# Nanobody variants against an antibiotic biosynthesis monooxygenase

The target is an antibiotic biosynthesis monooxygenase from Pseudomonadota. The site in question spans a helical surface and the edge of a neighbouring strand. All structures and binding effects described here are computed predictions, and none has been measured.

Target sequence: MTLHAFATITPKPAHFDDARAAICNIVQRTRDETGCLAFNLLENRDQGTLHLSENWADRPALDAHYAKDYTKEVFAQYEDWLAEPVAITFMQAVEVA

Starting nanobody: EVQLVESGGGLVQPGGSLRLSCAASGFLSDFNAVAWYRQAPGKGRELVAGIILKVLFLYADSVKGRFTISRDNAKNTLYLQMNSLRPEDTAVYYCAADYQFLADSDNIDHWGQGTLVTVSS

The predicted pose of the binder on its target:
Amino acid sequence: MTLHAFATITPKPAHFDDARAAICNIVQRTRDETGCLAFNLLENRDQGTLHLSENWADRPALDAHYAKDYTKEVFAQYEDWLAEPVAITFMQAVEVA
Amino acid sequence: EVQLVESGGGLVQPGGSLRLSCAASGFLSDFNAVAWYRQAPGKGRELVAGIILKVLFLYADSVKGRFTISRDNAKNTLYLQMNSLRPEDTAVYYCAADYQFLADSDNIDHWGQGTLVTVSS
Repeated sequence: MTLHAFATITPKPAHFDDARAAICNIVQRTRDETGCLAFNLLENRDQGTLHLSENWADRPALDAHYAKDYTKEVFAQYEDWLAEPVAITFMQAVEVA
Repeated sequence: EVQLVESGGGLVQPGGSLRLSCAASGFLSDFNAVAWYRQAPGKGRELVAGIILKVLFLYADSVKGRFTISRDNAKNTLYLQMNSLRPEDTAVYYCAADYQFLADSDNIDHWGQGTLVTVSS
């Protein structure tokens, strides 16, 4: 079953560009992962937040992404850069006729 | 060997609040994921809230906005703040720690014994 996920990233203001660059550096590699159906980085500079809109073929594909060294490196850097933890919400597509 | 001990369960009226604690005998930071699960009578265990890789917080849809997971690294303790409780929140709540990412509840590395939460008028 496909997974739809939306993540909100709230960096400390001094680290907004650092947090942004860290994700930018992994976007293409993430899109190339088996089972990555979408991986879109969005920003709201007025509110100081970054957002990821993600779609994964199944839960194992998402878990493989979390296990990648480059993903773990981003989350390790984020320990020092975030004002708030990353919030992730899993959602379901709304079927439209 | 890591041991997880939950506390803070009890009887509460709808709309009430409870705070669950999970004390660990080992370092919670050694696990890629820590979480709260619950099991209602006659049902399987379900993920309530989790922390993955220290910075990724996730919640079941049914509890989002009402429950907050947190951890205190100095006390080596995981918490679940439960607000606006509903009768459907009635369950045994379990603390969990996992070397993986909470993908398969049948393969979670460590479970606590559980603490009962009853939400009833």

Numbering is sequential along each chain and follows no antibody scheme.

In the starting model, the binder's CDR2 runs along the target strand, with backbone hydrogen bonds from V55 to target V86 and from F57 to target V86 and I88. Its side chains reach target Y66, F75 and E79 on the helices. In CDR3, F101 lies against target D63, Y66 and A67 and makes a backbone hydrogen bond to target R59, while framework K64 hydrogen-bonds to target T89. Each trial makes one substitution in the baseline, the best design so far, and is compared with it.

## The end of CDR2

Trial 1 is L58->M, and its predicted effect on binding is unfavorable. The leucine rests against target I88, whereas the methionine meets target F90 instead. A longer, more flexible chain may gain too little from that exchange to pay for being held still. The baseline keeps L58.

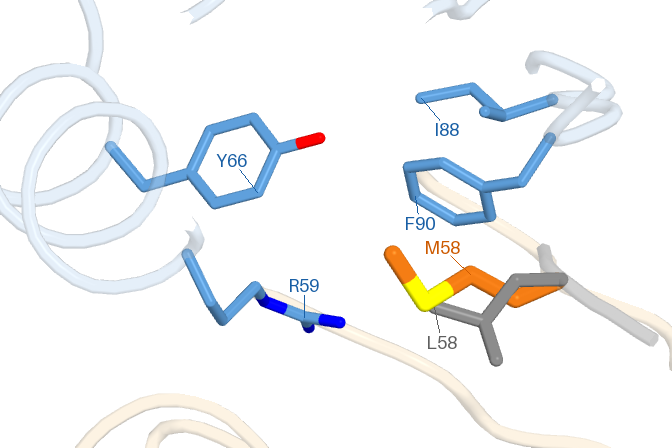
L58->M near target I88 and F90, with the old side chain in gray, the new one in orange and target residues in blue. Here and below, any dashes link polar atoms that lie close in one sampled model; the discussion ignores those that don't recur across predictions.

## CDR3 against the helix

Trial 2 makes F101->I, and this variant is predicted to bind worse. Isoleucine keeps only the contact with target Y66, giving up D63, A67 and the backbone hydrogen bond to R59. It probably cannot cover the stretch of helix that the flat ring does.

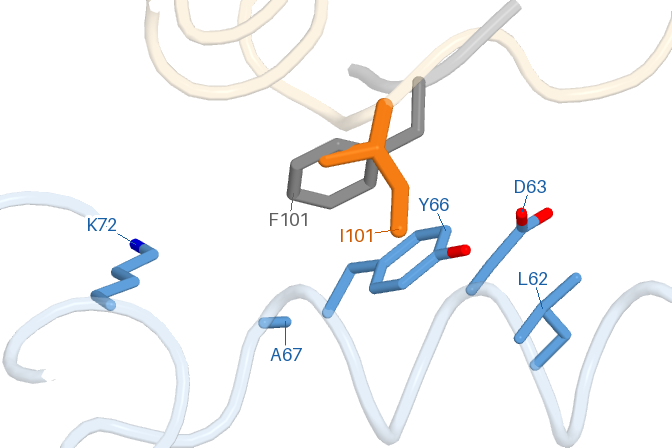
F101->I beside target D63, Y66 and A67.

With F101->Y in trial 3, predicted affinity falls relative to the baseline. The model cannot place this variant reliably, so there are no new contacts to compare with those of the phenylalanine. The starting design remains the baseline.

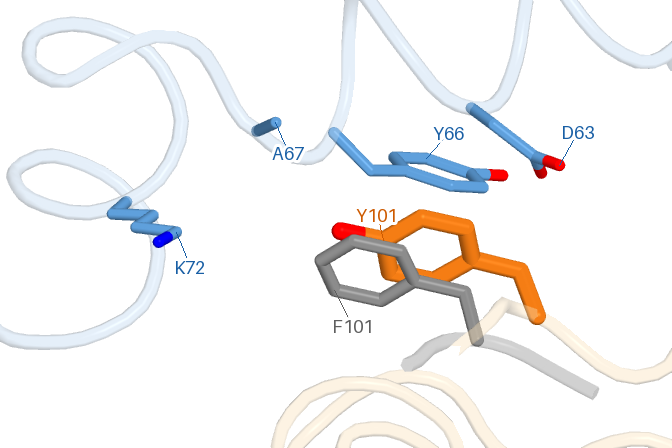
F101->Y with target D63, Y66, A67 and K72.

## CDR2 at the strand edge

Trial 4 is F57->H, and its computed effect on binding is strongly favorable. Like the phenylalanine, histidine sits against target P85 and pairs through its backbone with target V86 and I88. Nearby, binder L53 picks up target K72, and binder L58 leaves target I88. A smaller, more polar ring may suit the strand edge, but the contacts do not explain so large a gain. H57 is carried forward.

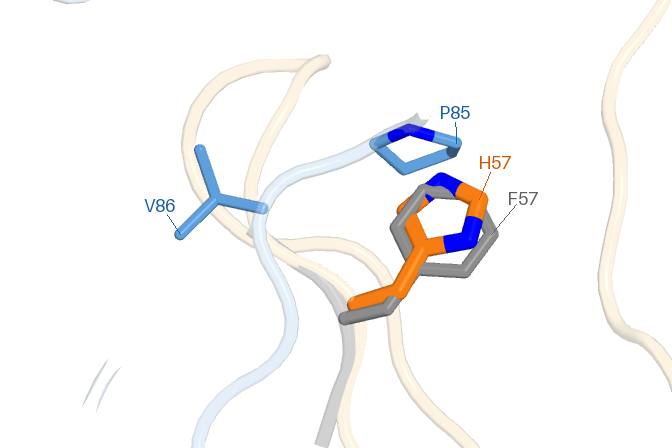
F57->H next to target P85 and V86.

## Back at the CDR3 contact

Trial 5 repeats F101->Y on the new baseline, and the variant is expected to bind far worse. Tyrosine reproduces the phenylalanine's contacts with target R59, D63, Y66 and A67, but the surroundings shift. Binder L53, K54 and A103 lose their packing with target K72, E79 and R59 respectively, while binder L58 settles against target I88 and F90, and binder K64 against target T89. Making room for the hydroxyl may nudge the whole nanobody into a poorer fit.

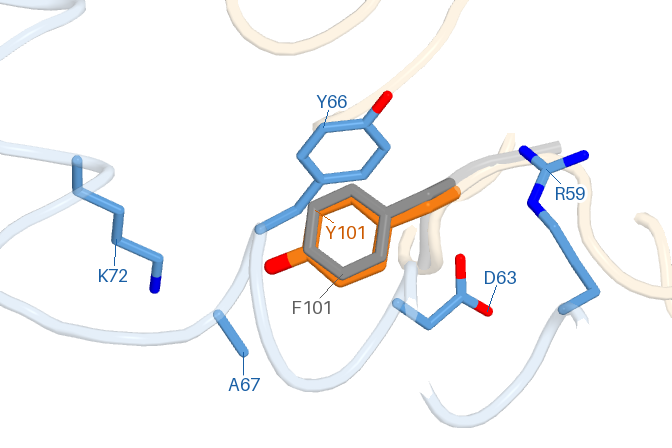
F101->Y among target R59, D63, Y66 and A67.

## CDR2 and neighbouring CDR1

For V55->P in trial 6, predicted affinity falls sharply. In the baseline, valine nestles among target F75, Y78, E79 and L82, with its backbone bonded to target V86. The variant yields no dependable structure. Proline lacks an amide hydrogen and restricts the backbone, so disrupted strand pairing is a plausible cause.

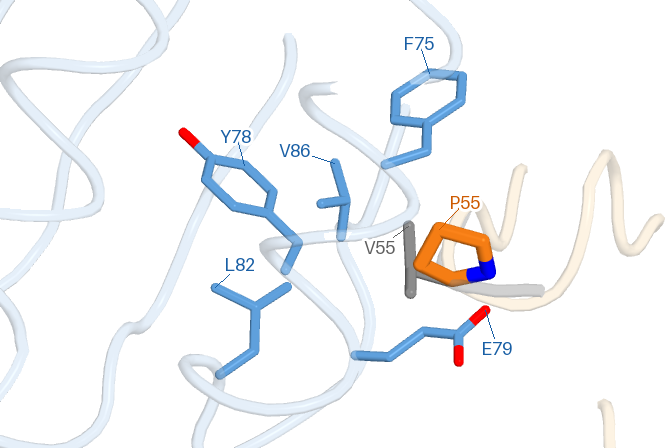
V55->P with target F75, Y78, E79, L82 and V86.

Trial 7 is N32->D in CDR1, and its modelled effect on binding is strongly unfavorable. The asparagine only grazes target K72, whereas the aspartate forms a salt bridge with it. However, binder F101 loses its backbone hydrogen bond to target R59, which suggests that the new charge pair comes at the expense of how CDR3 sits.

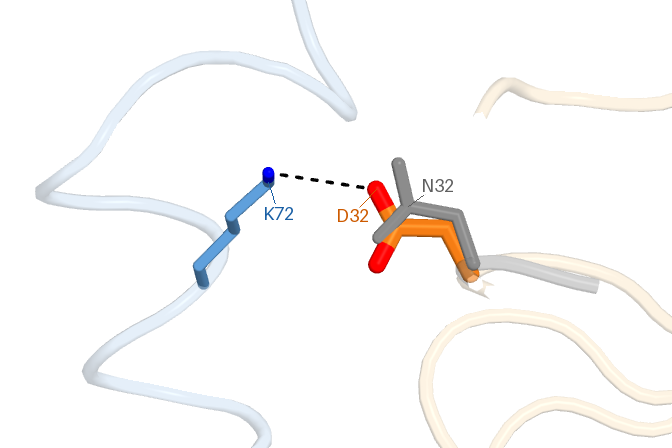
N32->D beside target K72.

Trial 8 makes L56->Y in CDR2, a variant predicted to bind far worse. The leucine fits between target Y66 on the helix and V86 and I88 on the strand. The tyrosine variant's placement is uncertain, though a large ring with a polar tip could well crowd this hydrophobic space.

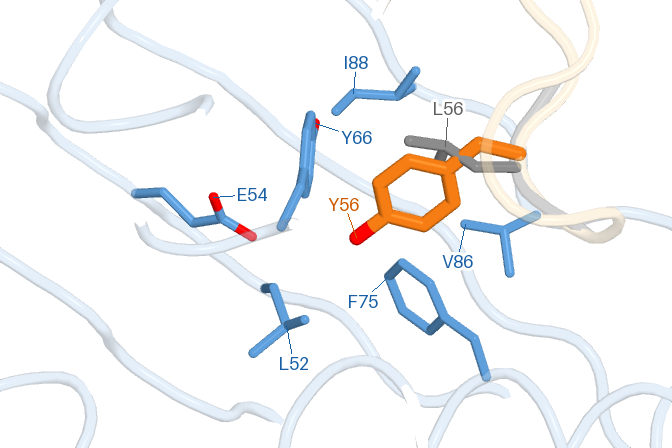
L56->Y amid target Y66, F75, V86 and I88.

With K54->Y in trial 9, computed affinity drops steeply. The lysine lies along target E79, and the variant has no trustworthy docked arrangement to compare. Replacing a flexible, positive side chain beside a glutamate with a rigid, neutral ring may cost both fit and charge complementarity.

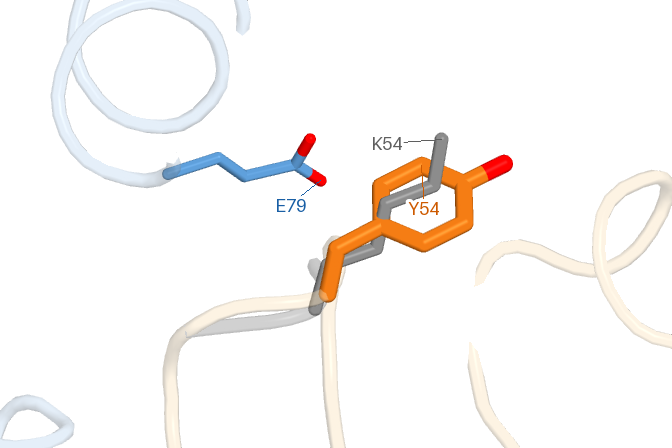
K54->Y next to target E79.

Trial 10 is L53->I, and its predicted effect on binding is strongly unfavorable. Leucine touches target Y66, K72 and F75, while isoleucine keeps the aromatics but loses K72. Target I88 also trades its contact with binder L56 for one with binder L58. Branching closer to the backbone seems to alter both the side chain's reach and the seating of the loop. The baseline still carries only F57->H.

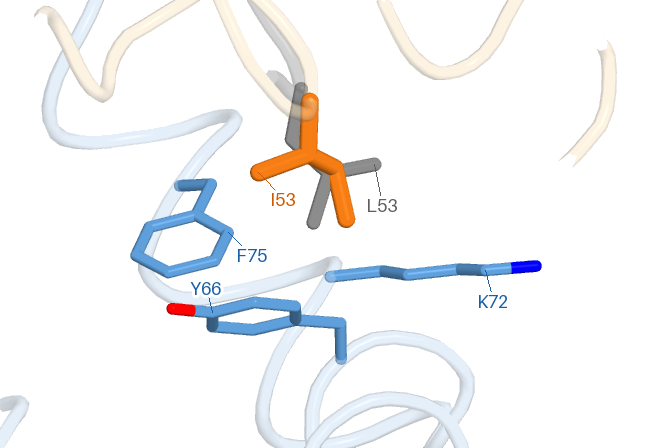
L53->I against target Y66, K72 and F75.

Trial 11 makes L56->I, and this variant is predicted to bind better. Isoleucine retains the leucine's contacts with target Y66, V86 and I88 and adds F75. Taken with the tyrosine result, this suggests that the space rewards a well-shaped aliphatic group over extra bulk. I56 joins H57 in the baseline.

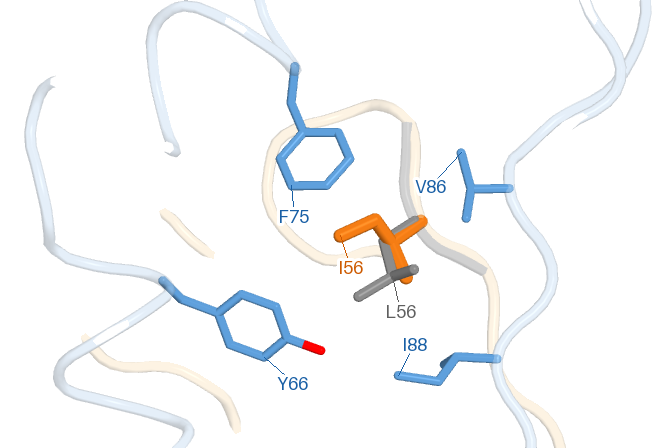
L56->I among target Y66, F75, V86 and I88.

## The helical face under CDR3

For F101->L in trial 12, modelled affinity falls far below the baseline. Leucine keeps target D63 and Y66 and reaches L62, but loses A67 and the backbone hydrogen bond to R59. Binder I52 also comes away from target Y66. Hydrophobicity alone apparently cannot replace the ring.

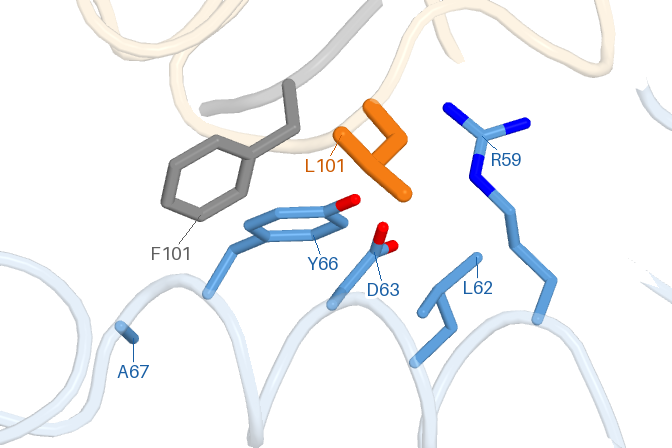
F101->L with target R59, L62, D63, Y66 and A67.

Trial 13 revisits F101->I, now alongside I56 and H57, and its computed effect on binding is strongly unfavorable. Again only target Y66 remains of the phenylalanine's partners. Binder I52 and L53 also lose target Y66, and binder A103 loses target R59, so the ring may help seat CDR2 as well as its own loop.

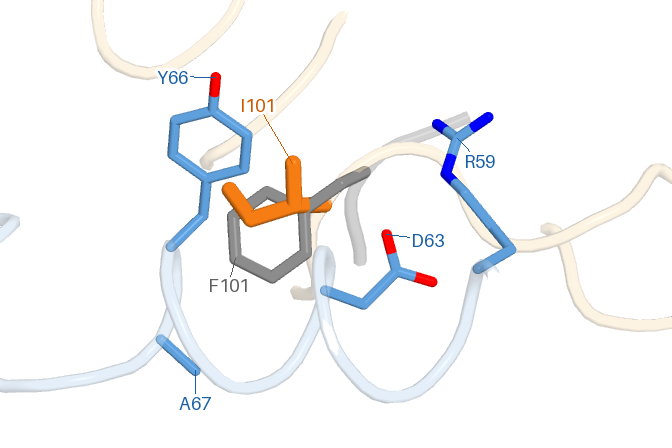
F101->I near target R59, D63, Y66 and A67.

Trial 14 makes F101->T, and the variant is expected to bind far worse. Threonine still touches target D63 and Y66 and adds a hydrogen bond to D63. It gives up target A67 and the bond to R59, and binder V55 loses target L82. The new polar contact seems a poor return for the lost aromatic surface, and F101 stays.

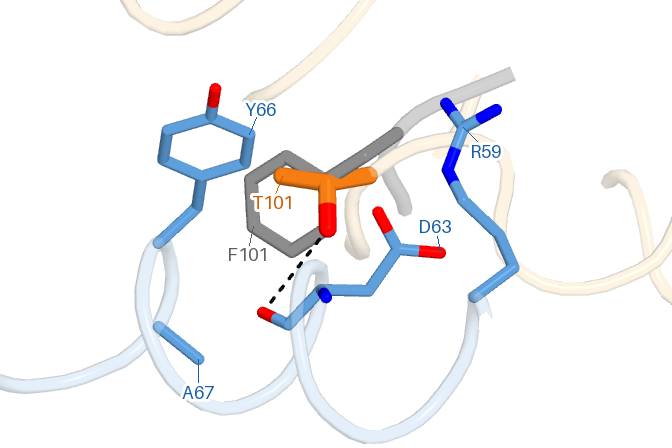
F101->T beside target R59, D63, Y66 and A67.

With A103->G in trial 15, predicted affinity rises. Alanine presses against target R59, whereas glycine only brushes R59 and D63. Lighter contact does not itself explain a gain, but removing the methyl group may ease crowding or let the CDR3 backbone relax. G103 is carried forward with I56 and H57.

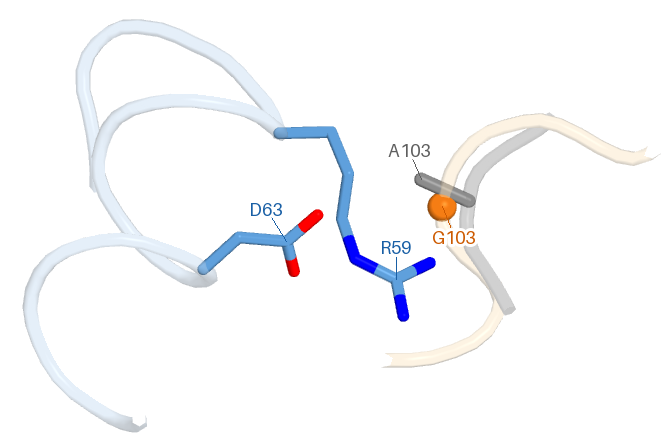
A103->G near target R59 and D63.

## The pocket between helix and strand

Trial 16 is V55->M, and its predicted effect on binding is strongly unfavorable. Methionine preserves the backbone bond to target V86 and the packing with Y78 and E79, but loses F75 and L82 and meets P85 instead. Binder K54 leaves target E79, while binder L58 regains target I88. The longer chain appears to ride out of a pocket that valine fills neatly, so V55 stays.

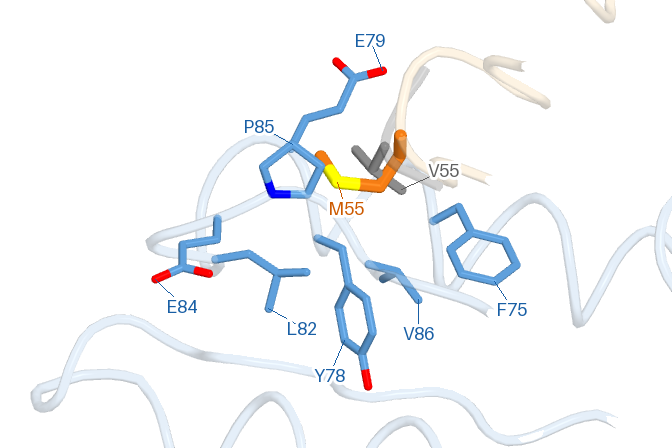
V55->M among target F75, Y78, E79, L82 and P85.

## CDR3 beside the target's arginine

Trial 17 makes G103->L, and this variant is predicted to bind far worse. Like glycine, leucine makes only glancing contact with target R59, and it no longer brushes D63. Binder F101 loses its backbone hydrogen bond to target R59. With glycine ahead of both alanine and leucine, the likely reading is that a side chain here hinders the loop's approach to the helix.

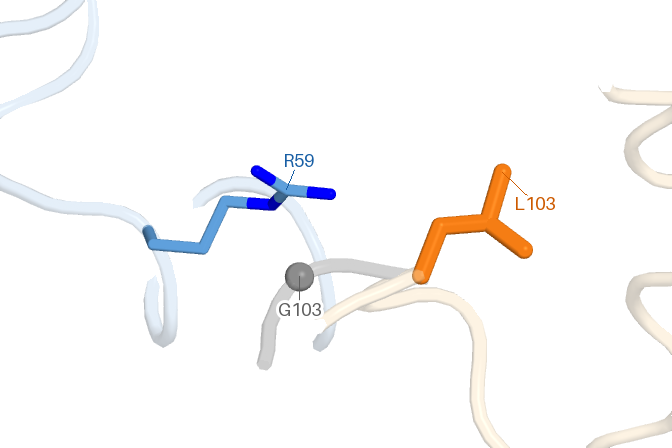
G103->L beside target R59, with the old binder superimposed on the new pose.

## The interface as a whole

The best design in the series combines L56->I, F57->H and A103->G. It is predicted to bind far better than the start, and its interface is modelled with confidence.

Final nanobody: EVQLVESGGGLVQPGGSLRLSCAASGFLSDFNAVAWYRQAPGKGRELVAGIILKVIHLYADSVKGRFTISRDNAKNTLYLQMNSLRPEDTAVYYCAADYQFLGDSDNIDHWGQGTLVTVSS

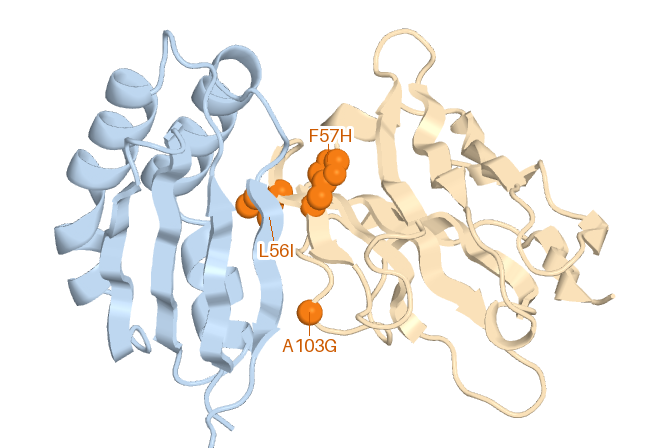
The final complex, with the target in pale blue, the binder in pale orange and side chains that differ from the start as orange spheres.

The predictions favor a CDR2 that pairs with target V86 and I88 through the backbone of V55 and H57, with histidine preferred to phenylalanine beside target P85. Its aliphatic side chains need particular shapes: leucine at 53 against target Y66 and F75, valine at 55 among target F75, Y78, E79 and L82, and isoleucine at 56 bridging helix and strand. Lysine is favored at 54, where it forms a salt bridge with target E79 in the final model. Binder I52 and K64 add contacts with target Y66 and T89, though neither is varied here.

In CDR3, the predictions favor phenylalanine at 101, spread across target D63, Y66 and A67 with its backbone bond to R59 intact, and glycine at 103. They disfavor tyrosine or smaller non-aromatic residues at 101, added bulk at 55, 56 or 103, proline at 55 in the paired strand, and methionine at 58. They also caution against a new polar contact, such as the salt bridge from aspartate at 32, when it comes with a loss of CDR3's contacts on the helix.